# Fitting an antibody Fv to a HEPN domain protein

A binder at this site had to cover exposed nonpolar groups while satisfying the charges beside them. The target, a HEPN domain-containing protein from candidate division MSBL1, presented a mostly helical surface where aromatic rings and glycines lay among acidic and basic side chains.

Target sequence: MDDLEELEFKDEESAFRTAKKLQKEAMKMLREGDIRNAAEKAWGTTLNAVRGAILAKRIAEPGDLEVSTGVSKNIREAVPENLVDEYFKRMGELHGACFYNGVCTGVERDIRRTGDIVRKFKEEARK

Starting Fv: VH: QVQLVQSGAEVKKPGASVKVSCKASGYDFLELFIHWVRQAPGQRPEWMGWIFVGSSLIKYSQKFQDRVNLTRDTSASTVFMELINLRFEDTAIYYCIRDVEFGPWGQGTLVTVSS VL: EIVLTQSPLSLPVTLGQPASISCRSSQDVYYKNAGNFLNWFQQRPGQSPRRLIYKASNRDSGVPDRFSGSGSGTDFTLRISRVEAEDIGVYYCMQTRDFPATFGQGTRLEIK

Backbone model:
Amino acid sequence: MDDLEELEFKDEESAFRTAKKLQKEAMKMLREGDIRNAAEKAWGTTLNAVRGAILAKRIAEPGDLEVSTGVSKNIREAVPENLVDEYFKRMGELHGACFYNGVCTGVERDIRRTGDIVRKFKEEARK
Amino acid sequence: QVQLVQSGAEVKKPGASVKVSCKASGYDFLELFIHWVRQAPGQRPEWMGWIFVGSSLIKYSQKFQDRVNLTRDTSASTVFMELINLRFEDTAIYYCIRDVEFGPWGQGTLVTVSS
Amino acid sequence: EIVLTQSPLSLPVTLGQPASISCRSSQDVYYKNAGNFLNWFQQRPGQSPRRLIYKASNRDSGVPDRFSGSGSGTDFTLRISRVEAEDIGVYYCMQTRDFPATFGQGTRLEIK
Repeated sequence: MDDLEELEFKDEESAFRTAKKLQKEAMKMLREGDIRNAAEKAWGTTLNAVRGAILAKRIAEPGDLEVSTGVSKNIREAVPENLVDEYFKRMGELHGACFYNGVCTGVERDIRRTGDIVRKFKEEARK
Repeated sequence: QVQLVQSGAEVKKPGASVKVSCKASGYDFLELFIHWVRQAPGQRPEWMGWIFVGSSLIKYSQKFQDRVNLTRDTSASTVFMELINLRFEDTAIYYCIRDVEFGPWGQGTLVTVSS
Repeated sequence: EIVLTQSPLSLPVTLGQPASISCRSSQDVYYKNAGNFLNWFQQRPGQSPRRLIYKASNRDSGVPDRFSGSGSGTDFTLRISRVEAEDIGVYYCMQTRDFPATFGQGTRLEIK
């Protein structure tokens, strides 16, 4: 069973804690040469960072954010356009292209940069 | 309820182009991952490419990359597949398909290439 | 690219009896910790394909429990425990383990 969807994100703090855990897992998988699972974990990291920002701003309830559609509807109100663009870029490249379709060209850099992306979402959550 | 509605059947001459539309409803359009597949009469389905709407990330089958162009119109919640320099063997039903694992399929668009 | 070979290509069955369709891949479709990237589709006469099974063994939403998928690596089977009249059509396996996605030749299921 994939634990990504079952991880806790009741509030801002728990969402960012989950993101940190998933990023550690992503980096471990990347070091082991498991690029498709590393990409999916980095996507889960990104998703939970967005959940954290949305919850911090009280834009939606945790239940509304259980699926990506609920996150996608609310992200534009929570963060600047450049972070919205990053979220959708990662949905396409890490989740869709690499994990599900085996097209992983250039994704190692994006996986490694995920920590920086989490920090940017956390900064926005505080505003 | 997920729904993909494609444009109607088309008849084209060899050397012409066709542009098939696929309108999505029931989603946030920017999160859509859309495959395009064709099925010639009596043949297995053949993957042509995909587009991720949210970032305009596109991947083409090597067979089609010189002749196919995938685009989107966010204001109309529509993606398009254009195939140029049509040949008789391009006669097929063309499908758009939602989901990274080939979930819901559109109703199909018959493109007939005849002289 | 991965070639999928289905057998049989034509499958006449008696209503109420079981049916099995084989799909063999030219390369392993398993990916460590993610499973087998092999799906099954049903195409009823005059209709678009419908996904039945994803990741080799998971039934899609709304698919009757008489359909099941099994196998791993290079050998996969779709089973229908009791064939019903609405099961007539063509069945395809498809893989997304390696780019590009590819389909099997199809198996035409017909009632005797």

Nothing was measured in a lab: the structures were predicted, and each effect was judged from the modelled interface. Numbering is sequential along each chain. Binder residues are marked heavy or light, and all others are the target's. Each variant was compared with the template, the best design up to then.

## Light Phe37→Leu

Light Phe37, in CDR-L1, rested against target Arg36. With leucine, computed binding was about unchanged, and the template stayed. Leucine only grazed Arg36, suggesting that the ring contributed little or that shifts elsewhere compensated.

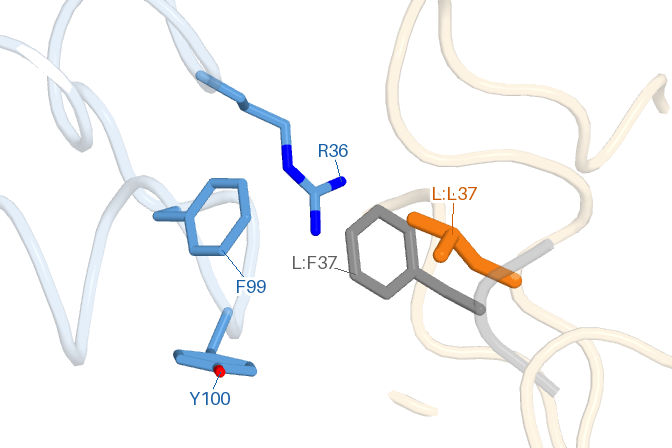
Light Phe37→Leu, with the old side chain gray, the new one orange, and target Arg36, Phe99 and Tyr100 blue. Each close-up shows one of several predicted models, with close polar atoms joined by dashes; a bond that most other predictions lack is treated as absent in the text.

## Light Ala34→Phe/Phe37→Trp

Light Ala34 touched target Phe99, and light Phe37 touched Arg36. This variant ranked better and became the template. Both new rings met Phe99, and the tryptophan also reached Arg36 and Tyr100. Broader aromatic coverage probably helped, though neither swap was tested alone.

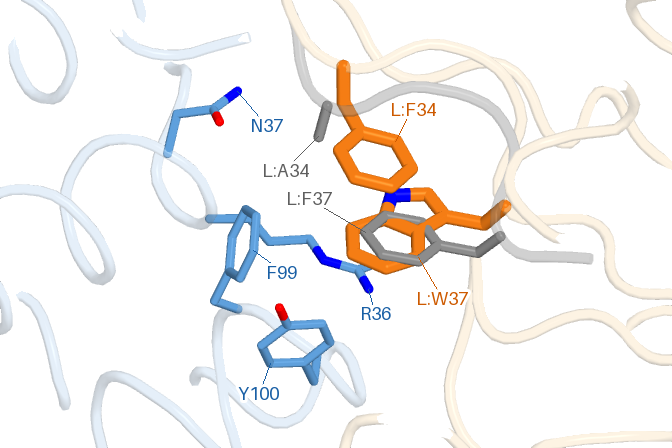
Light Ala34→Phe/Phe37→Trp beside target Arg36, Phe99 and Tyr100.

## Heavy Phe33→Tyr/Phe52→Leu

Heavy Phe33 (CDR-H1) lay over Met91, Gly92 and Gly96, and heavy Phe52 (CDR-H2) over Phe88, Met91 and Gly92. Computed binding went down sharply. The tyrosine hydrogen-bonded to Met91's backbone, but the leucine kept only Gly92. Glycines leave a helix face flat, which may favor broad, nonpolar rings.

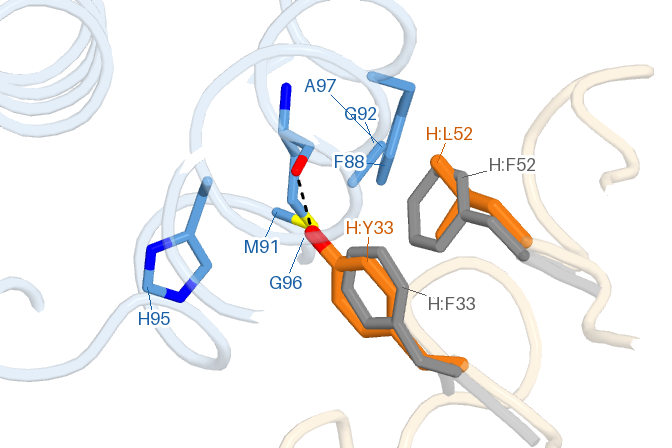
Heavy Phe33→Tyr/Phe52→Leu with target Phe88, Met91, Gly92 and Gly96.

## Heavy Phe33→Tyr/heavy Leu57→Arg/light Tyr31→Ile

Heavy Phe33 covered the glycine patch, and heavy Leu57 (CDR-H2) touched Gly92 and Glu93. Light Tyr31 (CDR-L1) hydrogen-bonded to Asp34 and the backbone of Ile35 and Arg36. The result was a much poorer predicted binder. It could not be placed reliably, so contacts could not explain the loss.

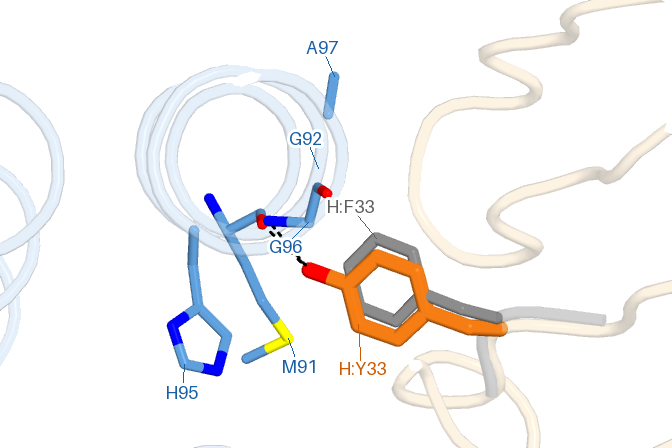
Heavy Phe33→Tyr with target Met91, Gly92 and Gly96.

## Heavy Glu31→Tyr/heavy Asp99→Lys/light Tyr31→Phe

All three old side chains made hydrogen bonds: heavy Glu31 (CDR-H1) to Ser68, Thr69 and Ser72, heavy Asp99 (CDR-H3) to Asn101, and light Tyr31 to Asp34 and nearby backbone. A large predicted loss followed. The tyrosine merely brushed Ser72, the lysine found no stable partner, and the phenylalanine leaned on Arg36 and Phe99. Any of the missing bonds could have mattered.

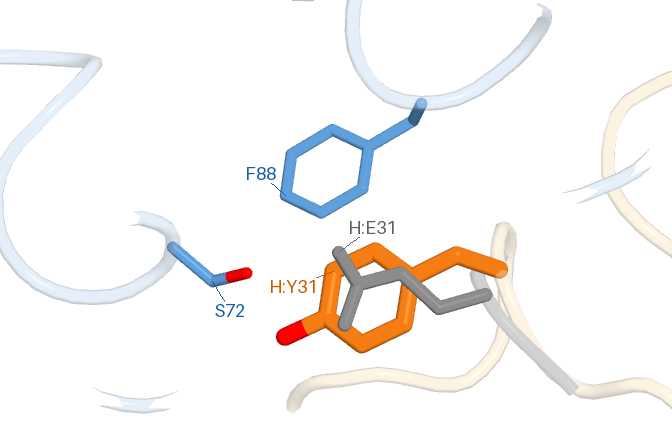
Heavy Glu31→Tyr near target Ser72 and Phe88, with the old binder overlaid on the new pose.

## Heavy Phe33→Arg/light Thr96→Ser

Heavy Phe33 sat on the glycine patch, while light Thr96 (CDR-L3) bonded to Arg36 through its own backbone. The variant ranked far worse. Its pose was uncertain, but burying a charge on that patch was a plausible cause.

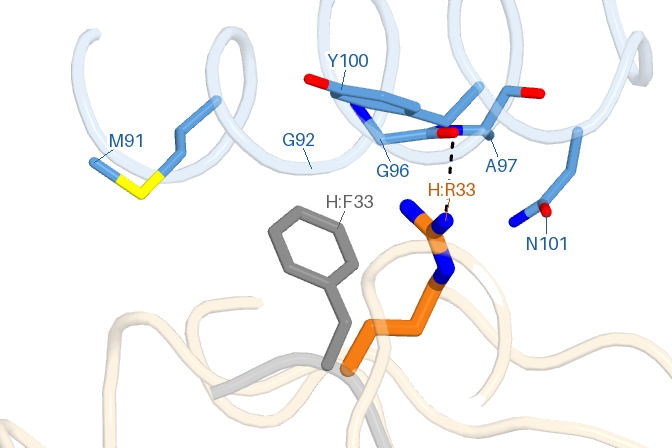
Heavy Phe33→Arg with target Met91, Gly92, Gly96 and Tyr100.

## Heavy Leu57→Arg

Heavy Leu57 lay against Gly92 and Glu93. This swap alone sent computed binding steeply down. Arginine formed a salt bridge with Glu93 but left Gly92, and heavy Trp50 lost Gly96. The charge pair apparently could not replace close nonpolar contact.

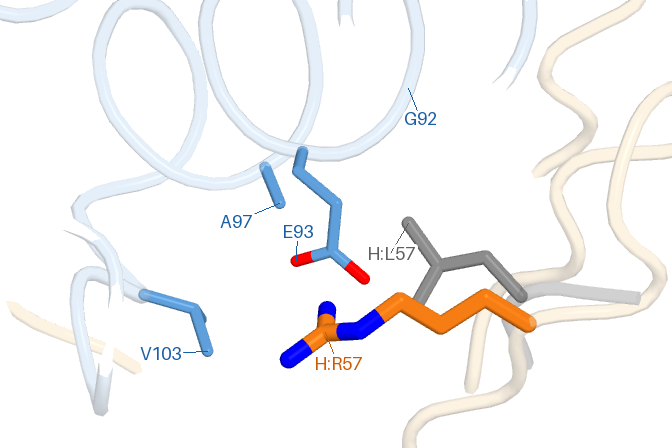
Heavy Leu57→Arg beside target Gly92 and Glu93.

## Heavy Phe102→Tyr/light Tyr31→Phe

Heavy Phe102 (CDR-H3) had no lasting contact, whereas light Tyr31 bonded to Asp34 and the adjoining backbone. The pair ranked worse. The new tyrosine scarcely reached Asn101, and light Phe31 touched Arg36, Asn37 and Phe99 without hydrogen bonds. Losing the light-chain hydroxyl seemed the likelier cause.

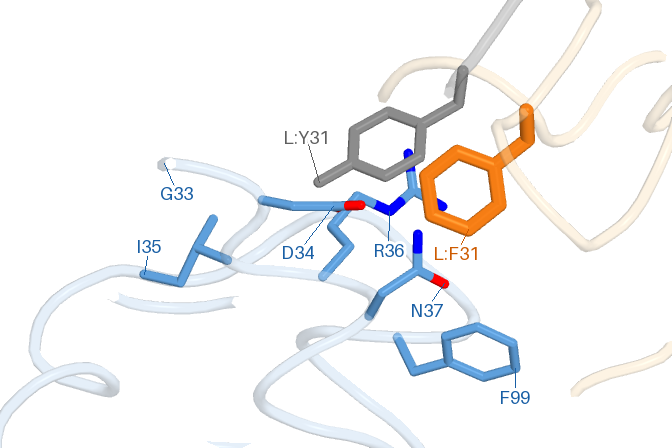
Light Tyr31→Phe among target Asp34, Ile35, Arg36 and Asn37.

## Heavy Leu30→Glu

Heavy Leu30, in CDR-H1, touched Phe88. Computed binding went up, and the swap joined the template. Glutamate stayed against Phe88 and added a salt bridge to Arg76, so it probably helped by pairing a charge without sacrificing contact.

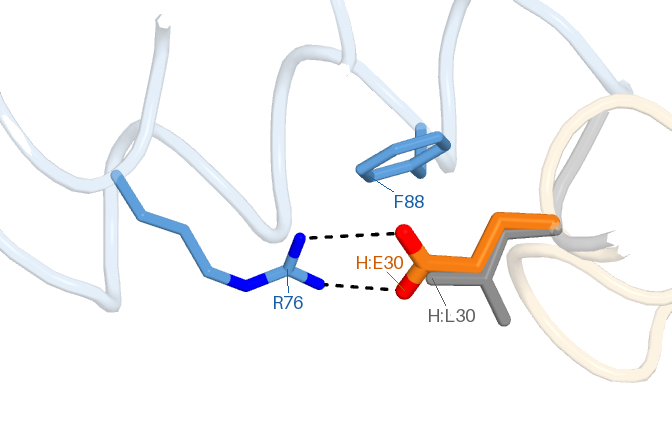
Heavy Leu30→Glu with target Arg76 and Phe88.

## Heavy Glu31→Leu/light Val29→Leu/light Lys32→Arg

Heavy Glu31 bonded to Ser68, Thr69 and Ser72 and touched Met91. In CDR-L1, light Val29 had no regular partner, and light Lys32's backbone bonded to Asn37. Together the swaps gave a predicted gain, and all were carried forward.

Heavy Leu31 covered the same residues without hydrogen bonds, light Arg32 reached Asp34 and Glu32's backbone, and light Leu29 stayed out of contact. Cheaper burial of leucine or arginine's longer reach could explain the gain.

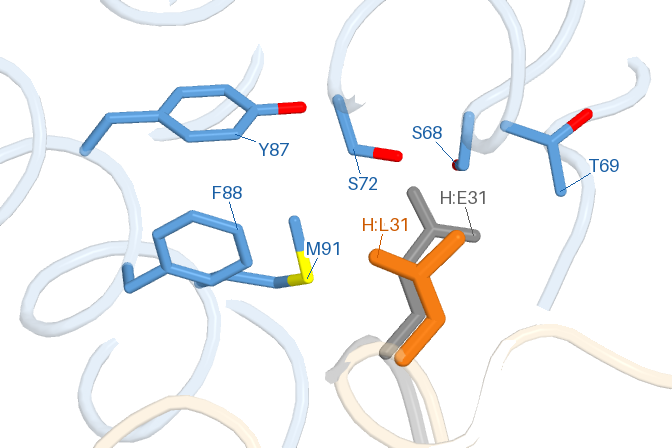
Heavy Glu31→Leu with target Ser68, Thr69, Ser72 and Met91.

## Heavy Phe52→Arg/heavy Arg98→Gln/light Asn33→Pro

Heavy Phe52 covered Phe88, Met91 and Gly92, heavy Arg98 (CDR-H3) lacked a consistent contact, and light Asn33 (CDR-L1) bonded to Asp34. The combination ranked far worse. No dependable pose emerged, leaving a charge on the nonpolar patch as one suspect among several.

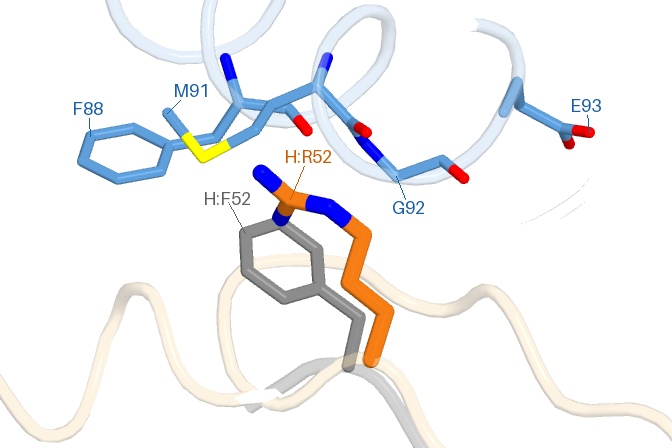
Heavy Phe52→Arg near target Phe88, Met91 and Gly92, with the variant overlaid on the template's pose.

## Heavy Tyr27→Phe/heavy Arg98→Ser/light Asn33→Pro

Heavy Tyr27 (CDR-H1) touched Thr69, heavy Arg98 had no target partner, and light Asn33 bonded to Asp34. Computed binding fell a long way. Phenylalanine kept Thr69, but proline lost the Asp34 bond, and light Arg32 released Glu32 and Asp34. Proline may have distorted CDR-L1, or heavy Arg98 may have supported its own loop.

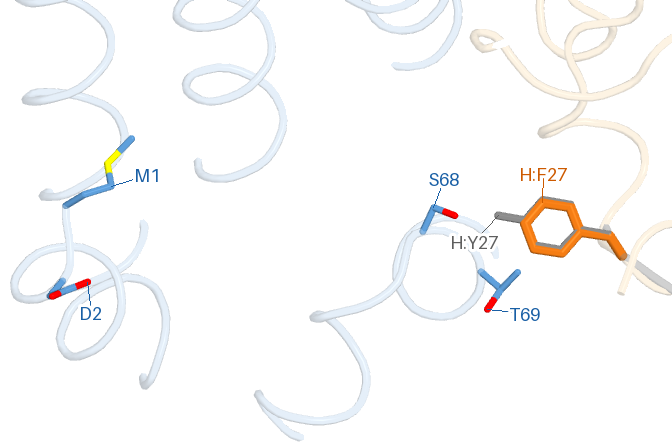
Heavy Tyr27→Phe near target Ser68 and Thr69.

## Heavy Glu30→Trp/Leu31→Ile/Gly54→Thr

Heavy Glu30 paired with Arg76, heavy Leu31 spanned Ser68, Thr69, Ser72 and Met91, and heavy Gly54 (CDR-H2) skimmed Phe88. This was a far poorer predicted binder. Threonine settled against Phe88, but tryptophan made no lasting contact and isoleucine retained only Thr69. The lost salt bridge and looser CDR-H1 fit were likely contributors.

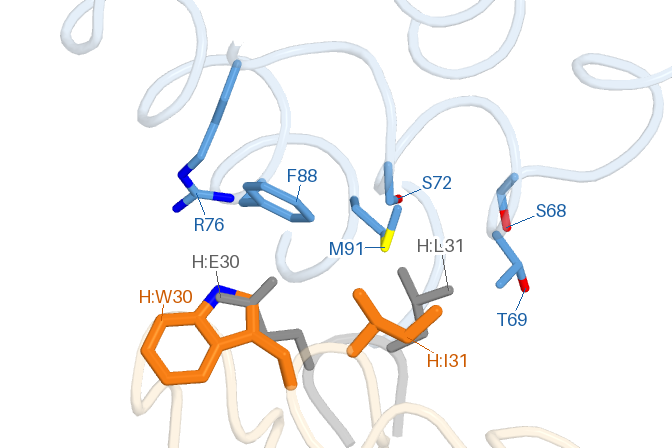
Heavy Glu30→Trp/Leu31→Ile with target Thr69, Ser72, Arg76 and Phe88.

## Heavy Asp99→Phe

Heavy Asp99 hydrogen-bonded to Asn101. Replacing it brought a large predicted loss. The ring found no stable target contact, suggesting that the small acid mattered for its bond or for the shape of CDR-H3.

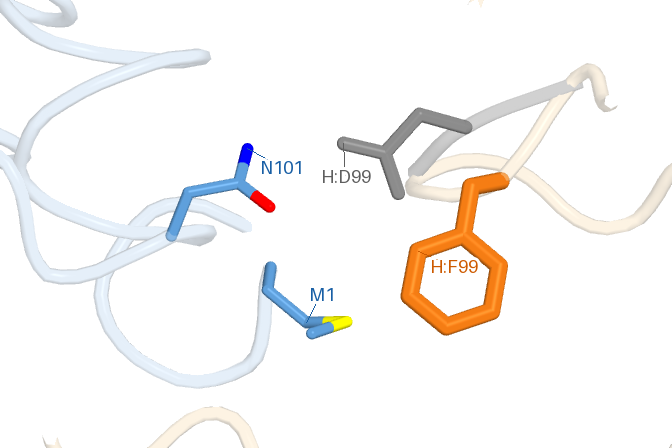
Heavy Asp99→Phe with target Met1 and Asn101.

## Heavy Leu31→Glu/light Arg32→Lys/light Trp37→Phe

Heavy Leu31 covered the Thr69 patch, light Arg32 reached Glu32 and Asp34, and light Trp37 spanned Arg36, Phe99 and Tyr100. With the starting residues restored, the variant ranked far worse. Glutamate regained its hydrogen bonds, but lysine kept only the backbone bond to Asn37, and phenylalanine only Arg36. Those bonds apparently could not offset the losses, though no swap was isolated.

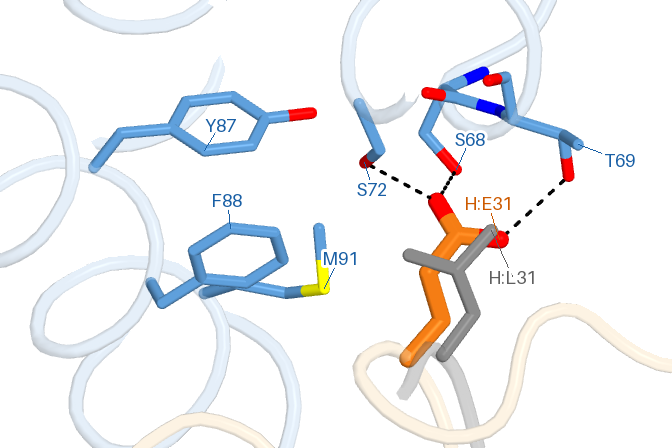
Heavy Leu31→Glu with target Ser68, Thr69, Ser72 and Met91.

## The final design and what the target favored

The best design carried heavy Leu30→Glu/Glu31→Leu and light Val29→Leu/Lys32→Arg/Ala34→Phe/Phe37→Trp. It ranked far better than the start, with a confidently predicted interface.

Final Fv: VH: QVQLVQSGAEVKKPGASVKVSCKASGYDFELLFIHWVRQAPGQRPEWMGWIFVGSSLIKYSQKFQDRVNLTRDTSASTVFMELINLRFEDTAIYYCIRDVEFGPWGQGTLVTVSS VL: EIVLTQSPLSLPVTLGQPASISCRSSQDLYYRNFGNWLNWFQQRPGQSPRRLIYKASNRDSGVPDRFSGSGSGTDFTLRISRVEAEDIGVYYCMQTRDFPATFGQGTRLEIK

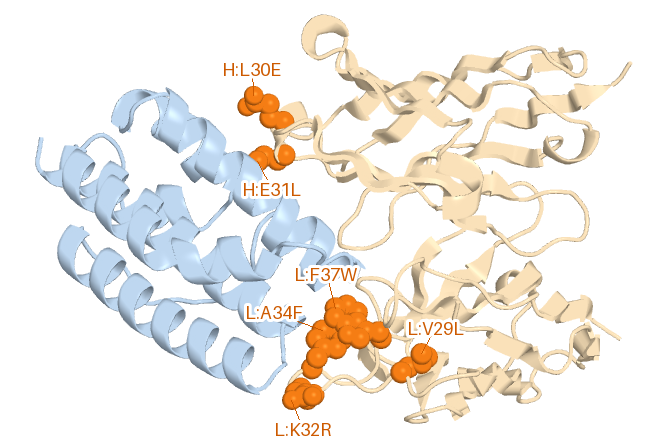
The final complex, with the target pale blue, the binder pale orange, and side chains changed from the start as orange spheres.

On the heavy chain, the predictions favored nonpolar cover for the target helix from Phe88 to Gly96, supplied by heavy Phe33, Phe52 and Leu57. They also favored acids at heavy 30, facing Arg76, and heavy 99, facing Asn101. Single swaps supported heavy 30, 57 and 99.

Combined swaps pointed less firmly to leucine at heavy 31 and large aromatics at light 34 and 37, against target Phe99 and Tyr100. They likewise favored hydrogen-bonding side chains at light 31, 32 and 33, around target Glu32 and Asp34.

The predictions argued against arginine over the glycine patch, bulky replacements for heavy Asp99 and, tentatively, proline at light 33. A new salt bridge came with a predicted gain where existing packing survived, and with a predicted loss where packing was given up.